Designing a nanobody against pathogenesis-related protein 1

The target is pathogenesis-related protein 1 from Mesangiospermae: MIGPTWDAKLASYAPSYAHKRAGDCDMIHSGGPYGENLAWGSWDMSGIEAVKLWVDEKPFYNYNSNTCAPGKMCGHYTQVVWRNSLRVGCGKVKCKTGGAFISCNYDPPGNIIGQKPY

The starting nanobody binder, numbered sequentially like the target, is: EVQLVESGGGLVRAGGSLRLSCAASLRSSSLRIRQMGWFRQDPGKEREFVAAIFRGRDYTSYPDSVKGRFTISKDNARNAVYLQMNNLKPEDTAVYYCAVEVYDEGTPRYTVYWGQGTQVTVSS

All structures and effects described here are computational predictions about the binding interface, not measurements.

What happens when the binder changes from G to A at position 56, in CDR2?

Result: A large predicted gain, and this design becomes the parent sequence. Glycine only grazes the target's P33, whereas alanine rests against the target's G32. The added methyl group probably fills a small space and may stiffen the loop. Elsewhere, binder R109 reaches target M73, and binder S61 loses its hydrogen bond to target Q115.

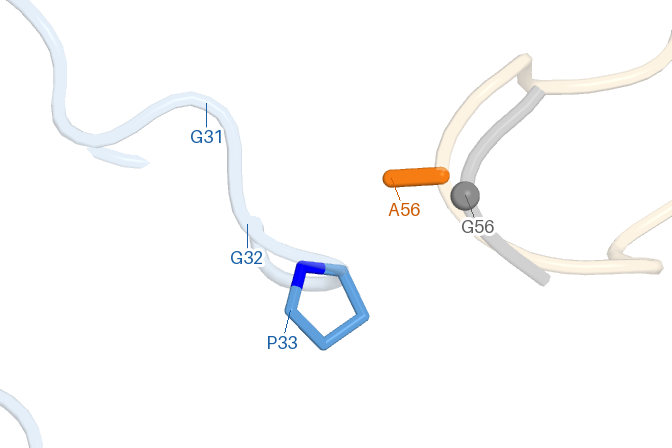
G to A at position 56 near target G31, G32 and P33, with the old side chain gray, the new one orange and target residues blue. The close-ups each come from a single predicted structure, whose polar contacts are dashed; the text counts only contacts that most of the models share.

How does the binder fare with R to K at position 57 in CDR2 and Y to D at position 103 in CDR3?

Result: It comes out ahead in the prediction, and both mutations are kept. Lysine preserves the salt bridge to target D107 and the packing on target P33, trading a hydrogen bond to the P33 backbone for contact with target P109. Aspartate only brushes target H29, where tyrosine packed. Binder R32 now hydrogen-bonds to the H29 backbone, and binder S61 regains its bond to target Q115. Neither mutation can be credited alone.

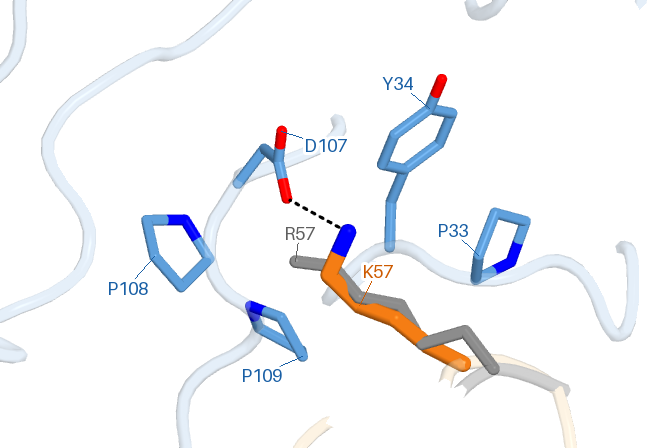
R to K at position 57 near target P33, D107 and P109.

What is the effect of F to M at position 54, in CDR2?

Result: The predicted effect is strongly negative, so F54 stays. Both side chains lie against target P109 and I112, but with methionine the binder's F49, K57 and S61 lose packing contacts. A flexible chain may support this nonpolar patch less well than a rigid ring.

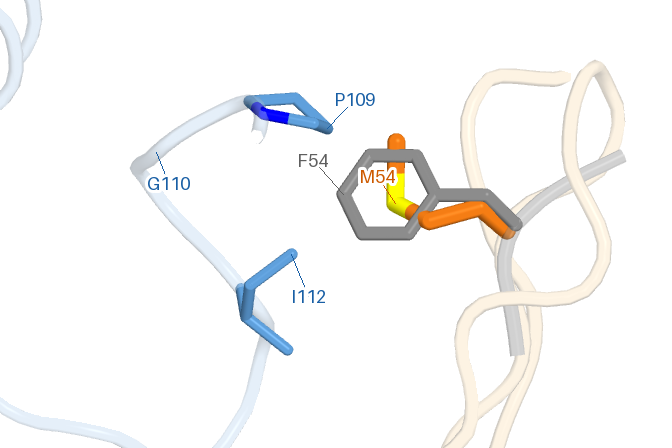
F to M at position 54 near target P109, G110 and I112.

What about R to N at position 34 in CDR1, together with Y to F at position 59 in CDR2?

Result: This design falls far behind in the prediction and is dropped. Arginine hydrogen-bonds to the backbone of target G110 and N111, while the shorter asparagine finds no lasting contact, and the binder shifts on the target. Phenylalanine keeps tyrosine's contacts with target P108, P109 and I112. Losing arginine's bonds is the likelier cause, though the missing hydroxyl could also matter.

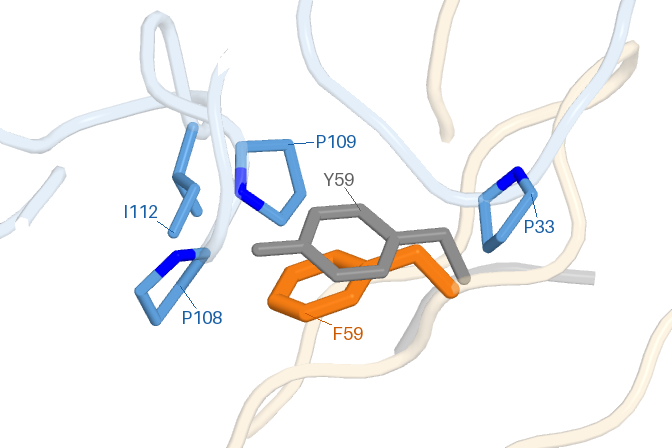
Y to F at position 59 near target P108, P109 and I112, with the old binder laid onto the new pose.

How does Y to I at position 59 do on its own?

Result: It is computed to be strongly unfavorable, and Y59 remains. Tyrosine spans target P108, P109 and I112, but isoleucine reaches only P109, and neighboring binder residues lose packing too. Being hydrophobic appears insufficient here, where a broad ring can lie across the prolines.

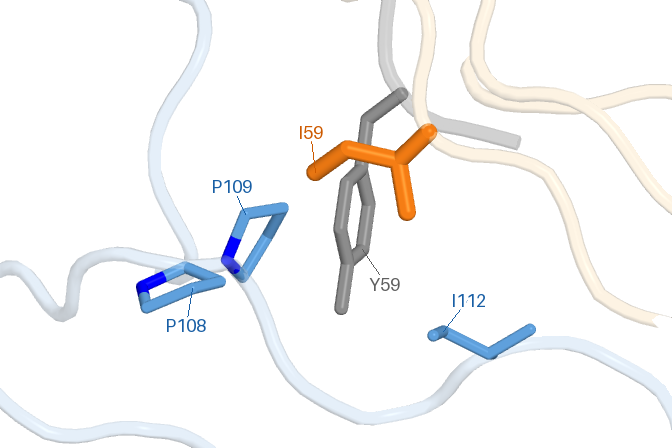
Y to I at position 59 near target P108, P109 and I112.

What follows from V to Y at the binder's position 112, in CDR3?

Result: A large predicted loss, so valine stays. Tyrosine packs against target I113, which valine hardly reaches. However, binder F49, K57 and S61 lose packing contacts, suggesting that making room for the ring disturbs the fit elsewhere.

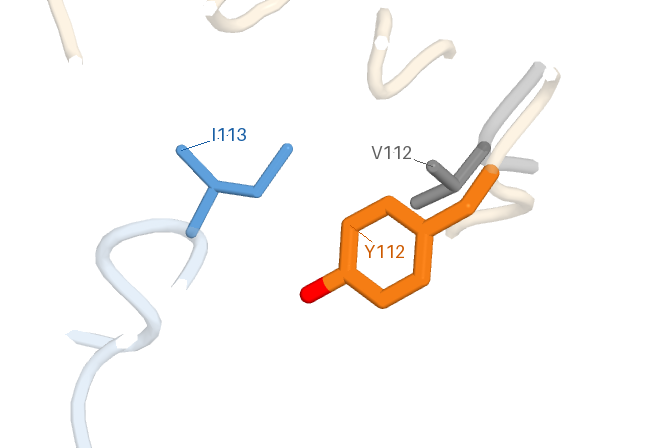
V to Y at binder position 112 near target I113.

What does A to Y at position 56 do?

Result: The design comes out far behind in the prediction, and A56 is retained. Both residues touch target P33, so the contacts do not explain the loss. Since alanine is also preferred to glycine, the site plausibly suits a small side chain but not a bulky ring.

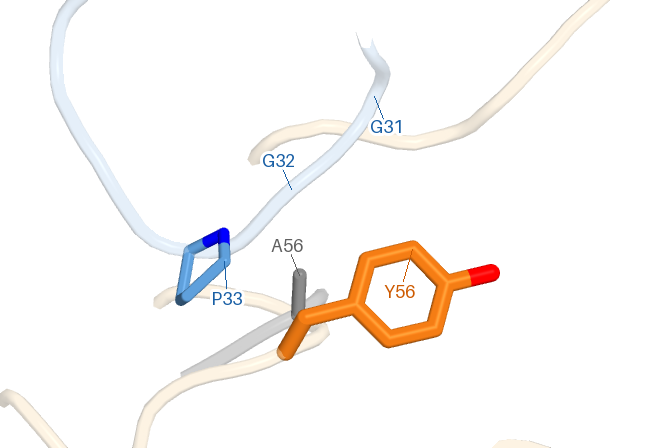
A to Y at position 56 near target G31, G32 and P33.

How does the binder respond to K to T at position 57?

Result: The predicted effect is negative, and the parent sequence stands. Threonine still touches target P33 but gives up the packing on target P109 and the salt bridge to target D107. Lysine's length and positive charge probably both help here.

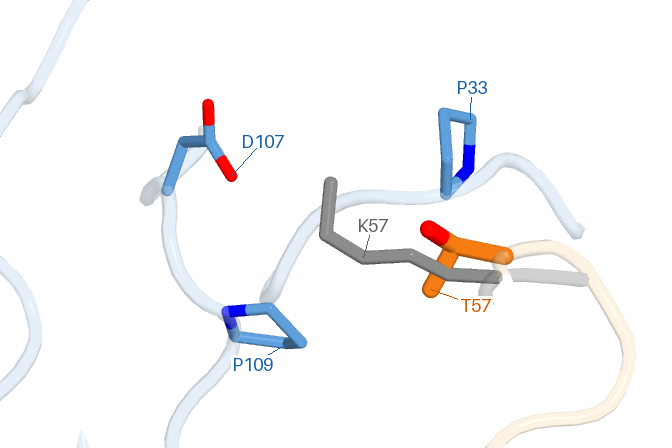
K to T at position 57 near target P33, D107 and P109.

What happens with R to P at position 109 and Y to E at position 110, both in the binder's CDR3?

Result: The prediction is essentially unchanged, and neither mutation is adopted. Proline loses arginine's contact with target M73, and glutamate only skims target H29, where tyrosine packed. Meanwhile, binder G106 forms a backbone hydrogen bond with H29, and binder P108 settles against H29 and M73. The loop seems able to exchange one set of contacts for another.

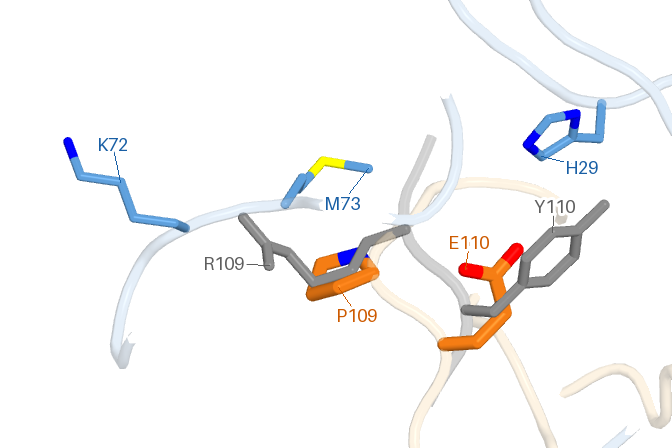
R to P at position 109 and Y to E at position 110 near target H29, K72 and M73.

What is the outcome of R to Y at position 32 in CDR1, with D to H at position 103?

Result: The pair is computed to be unfavorable and is set aside. Tyrosine lies against target G31 but lacks arginine's hydrogen bond to the target's H29 backbone. Histidine packs on H29 more than aspartate does. The new packing may not repay the lost bond, though the two effects cannot be separated.

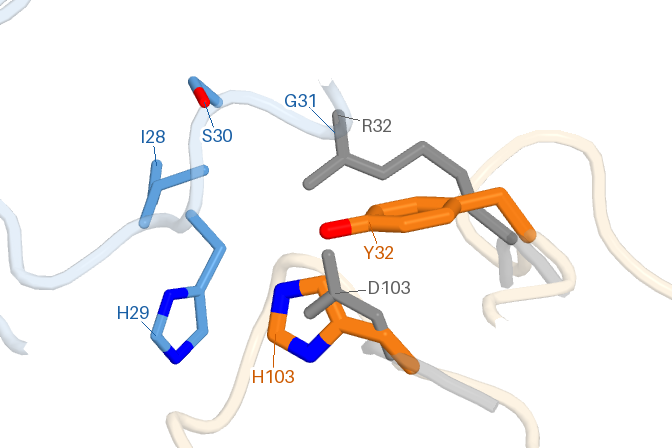
R to Y at position 32 and D to H at position 103 near target H29, S30 and G31.

How do E to K at position 105 and P to S at position 108, both in the binder's CDR3, play out?

Result: A predicted gain, and this design becomes the parent sequence. Lysine packs on target I28 as glutamate did. Serine gives up proline's packing on target M27 and its backbone hydrogen bond to target H29, while binder R32 adds contact with target G31. These contacts do not readily explain the gain, which might come from the reversed charge or a freer loop.

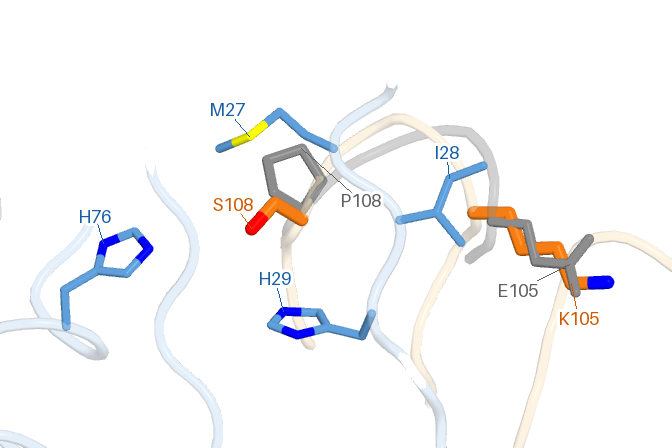
E to K at position 105 and P to S at position 108 near target M27, I28 and H29.

What about R to L at position 55 in CDR2, with K to A at position 57?

Result: The design comes out behind in the prediction and is not kept. Neither residue at position 55 holds a steady contact with the target. Alanine at 57 touches target P33 but loses target P109 and the salt bridge to D107, and binder R34 loses its bond to target N111. This resembles the threonine design, although position 55 could contribute indirectly.

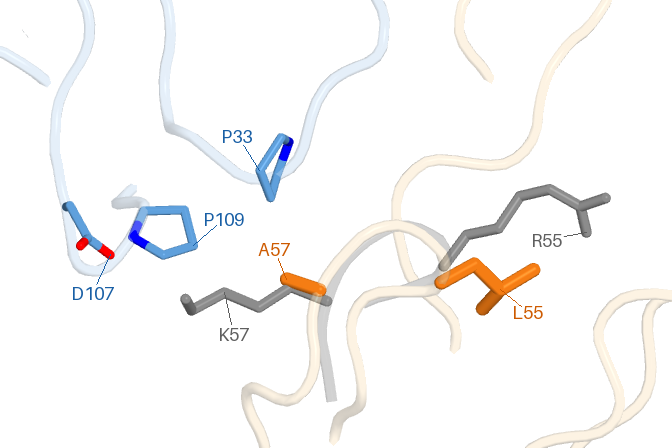
R to L at position 55 and K to A at position 57, with target P33, D107 and P109.

What if K to A at position 57 is paired with F to I at position 54?

Result: The predicted effect is about neutral, so the parent sequence is unchanged. Isoleucine keeps phenylalanine's contacts with target P109 and I112, while alanine again lacks the salt bridge. That bridge therefore seems helpful in some settings but not indispensable.

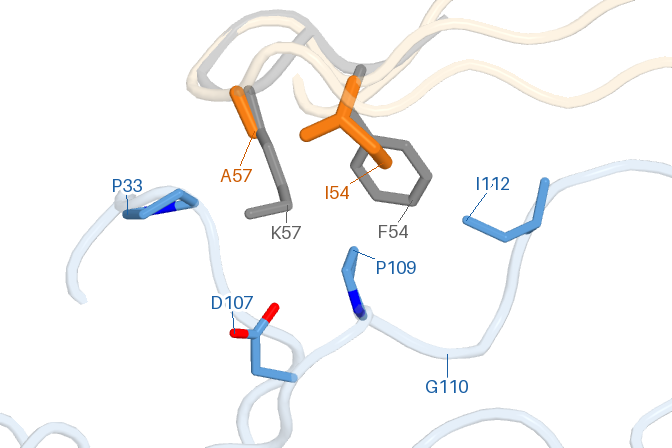
F to I at position 54 and K to A at position 57 near target P33, D107, P109 and I112.

How does F to I at position 54 fare alongside Y to F at position 110?

Result: The design is roughly level in the prediction and is not carried forward. Isoleucine again covers target P109 and I112, and phenylalanine lies on target H29 as tyrosine did. Position 54 apparently need not be aromatic, and isoleucine's stiffer, branched shape may be what sets it apart from methionine.

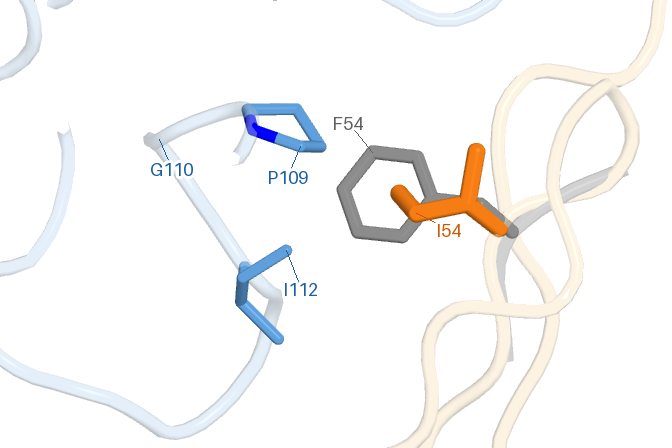
F to I at position 54 near target P109, G110 and I112.

What comes of K to Y at position 57 with Y to W at position 59?

Result: A large predicted loss, and both mutations are discarded. The binder can no longer be placed reliably on the target, so its new contacts are unknown. Bulkier rings might crowd the target's P33, P108 and P109, and tyrosine cannot form lysine's salt bridge, but these are guesses.

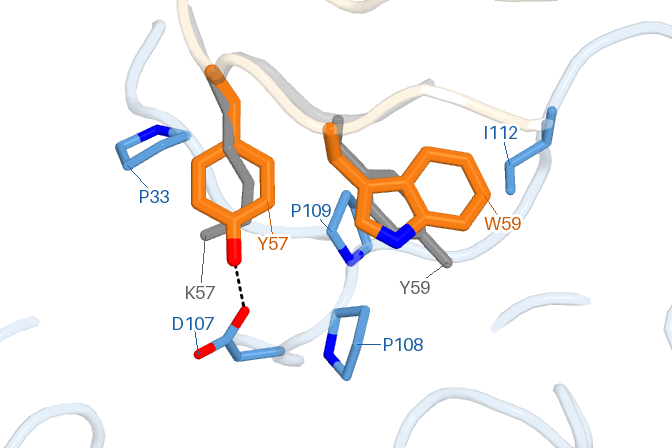
K to Y at position 57 and Y to W at position 59, with target P33, D107, P108, P109 and I112.

The best design carries G to A at position 56, R to K at 57, Y to D at 103, E to K at 105 and P to S at 108. It comes out far ahead of the starting nanobody in the prediction, with a confidently modelled interface. Its sequence is: EVQLVESGGGLVRAGGSLRLSCAASLRSSSLRIRQMGWFRQDPGKEREFVAAIFRAKDYTSYPDSVKGRFTISKDNARNAVYLQMNNLKPEDTAVYYCAVEVDDKGTSRYTVYWGQGTQVTVSS

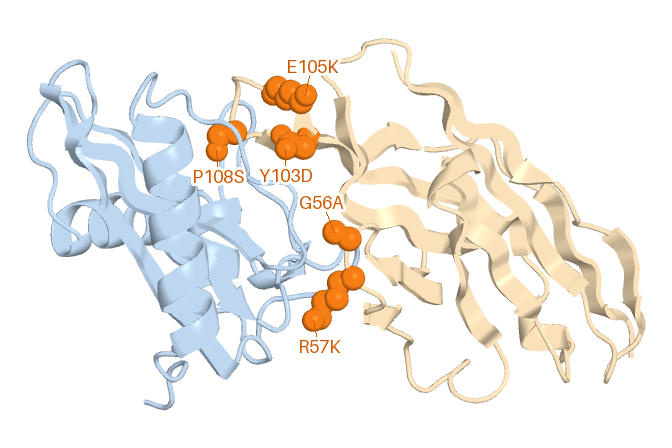
The final complex, with the target pale blue, the binder pale orange and side chains that differ from the start as orange spheres.

The predictions favor a binder that covers the target's loop from P108 to Q115. On its nonpolar patch, they favor tyrosine at binder position 59 and a firm hydrophobic side chain at 54, either phenylalanine or, judging from paired mutations, isoleucine. Binder R34 and Q35 supply hydrogen bonds to the loop's backbone, and framework F39 and F49 pack along it, though of these only R34 is varied here.

Beside the target's G32 and P33, the predictions favor a small alanine at 56. A long, positive side chain at 57 can reach target D107, although this is not always needed. Around target H29, binder R32 offers a backbone hydrogen bond and CDR3 is more tolerant, with D103 favored in combination with K57, and K105 in combination with S108.

The predictions disfavor tyrosine at binder positions 56 and 112, methionine at 54, threonine at 57, isoleucine at 59, and bulkier rings at 57 and 59 together. They reward a side chain that fits its site without unsettling its neighbors more than one that simply adds contact.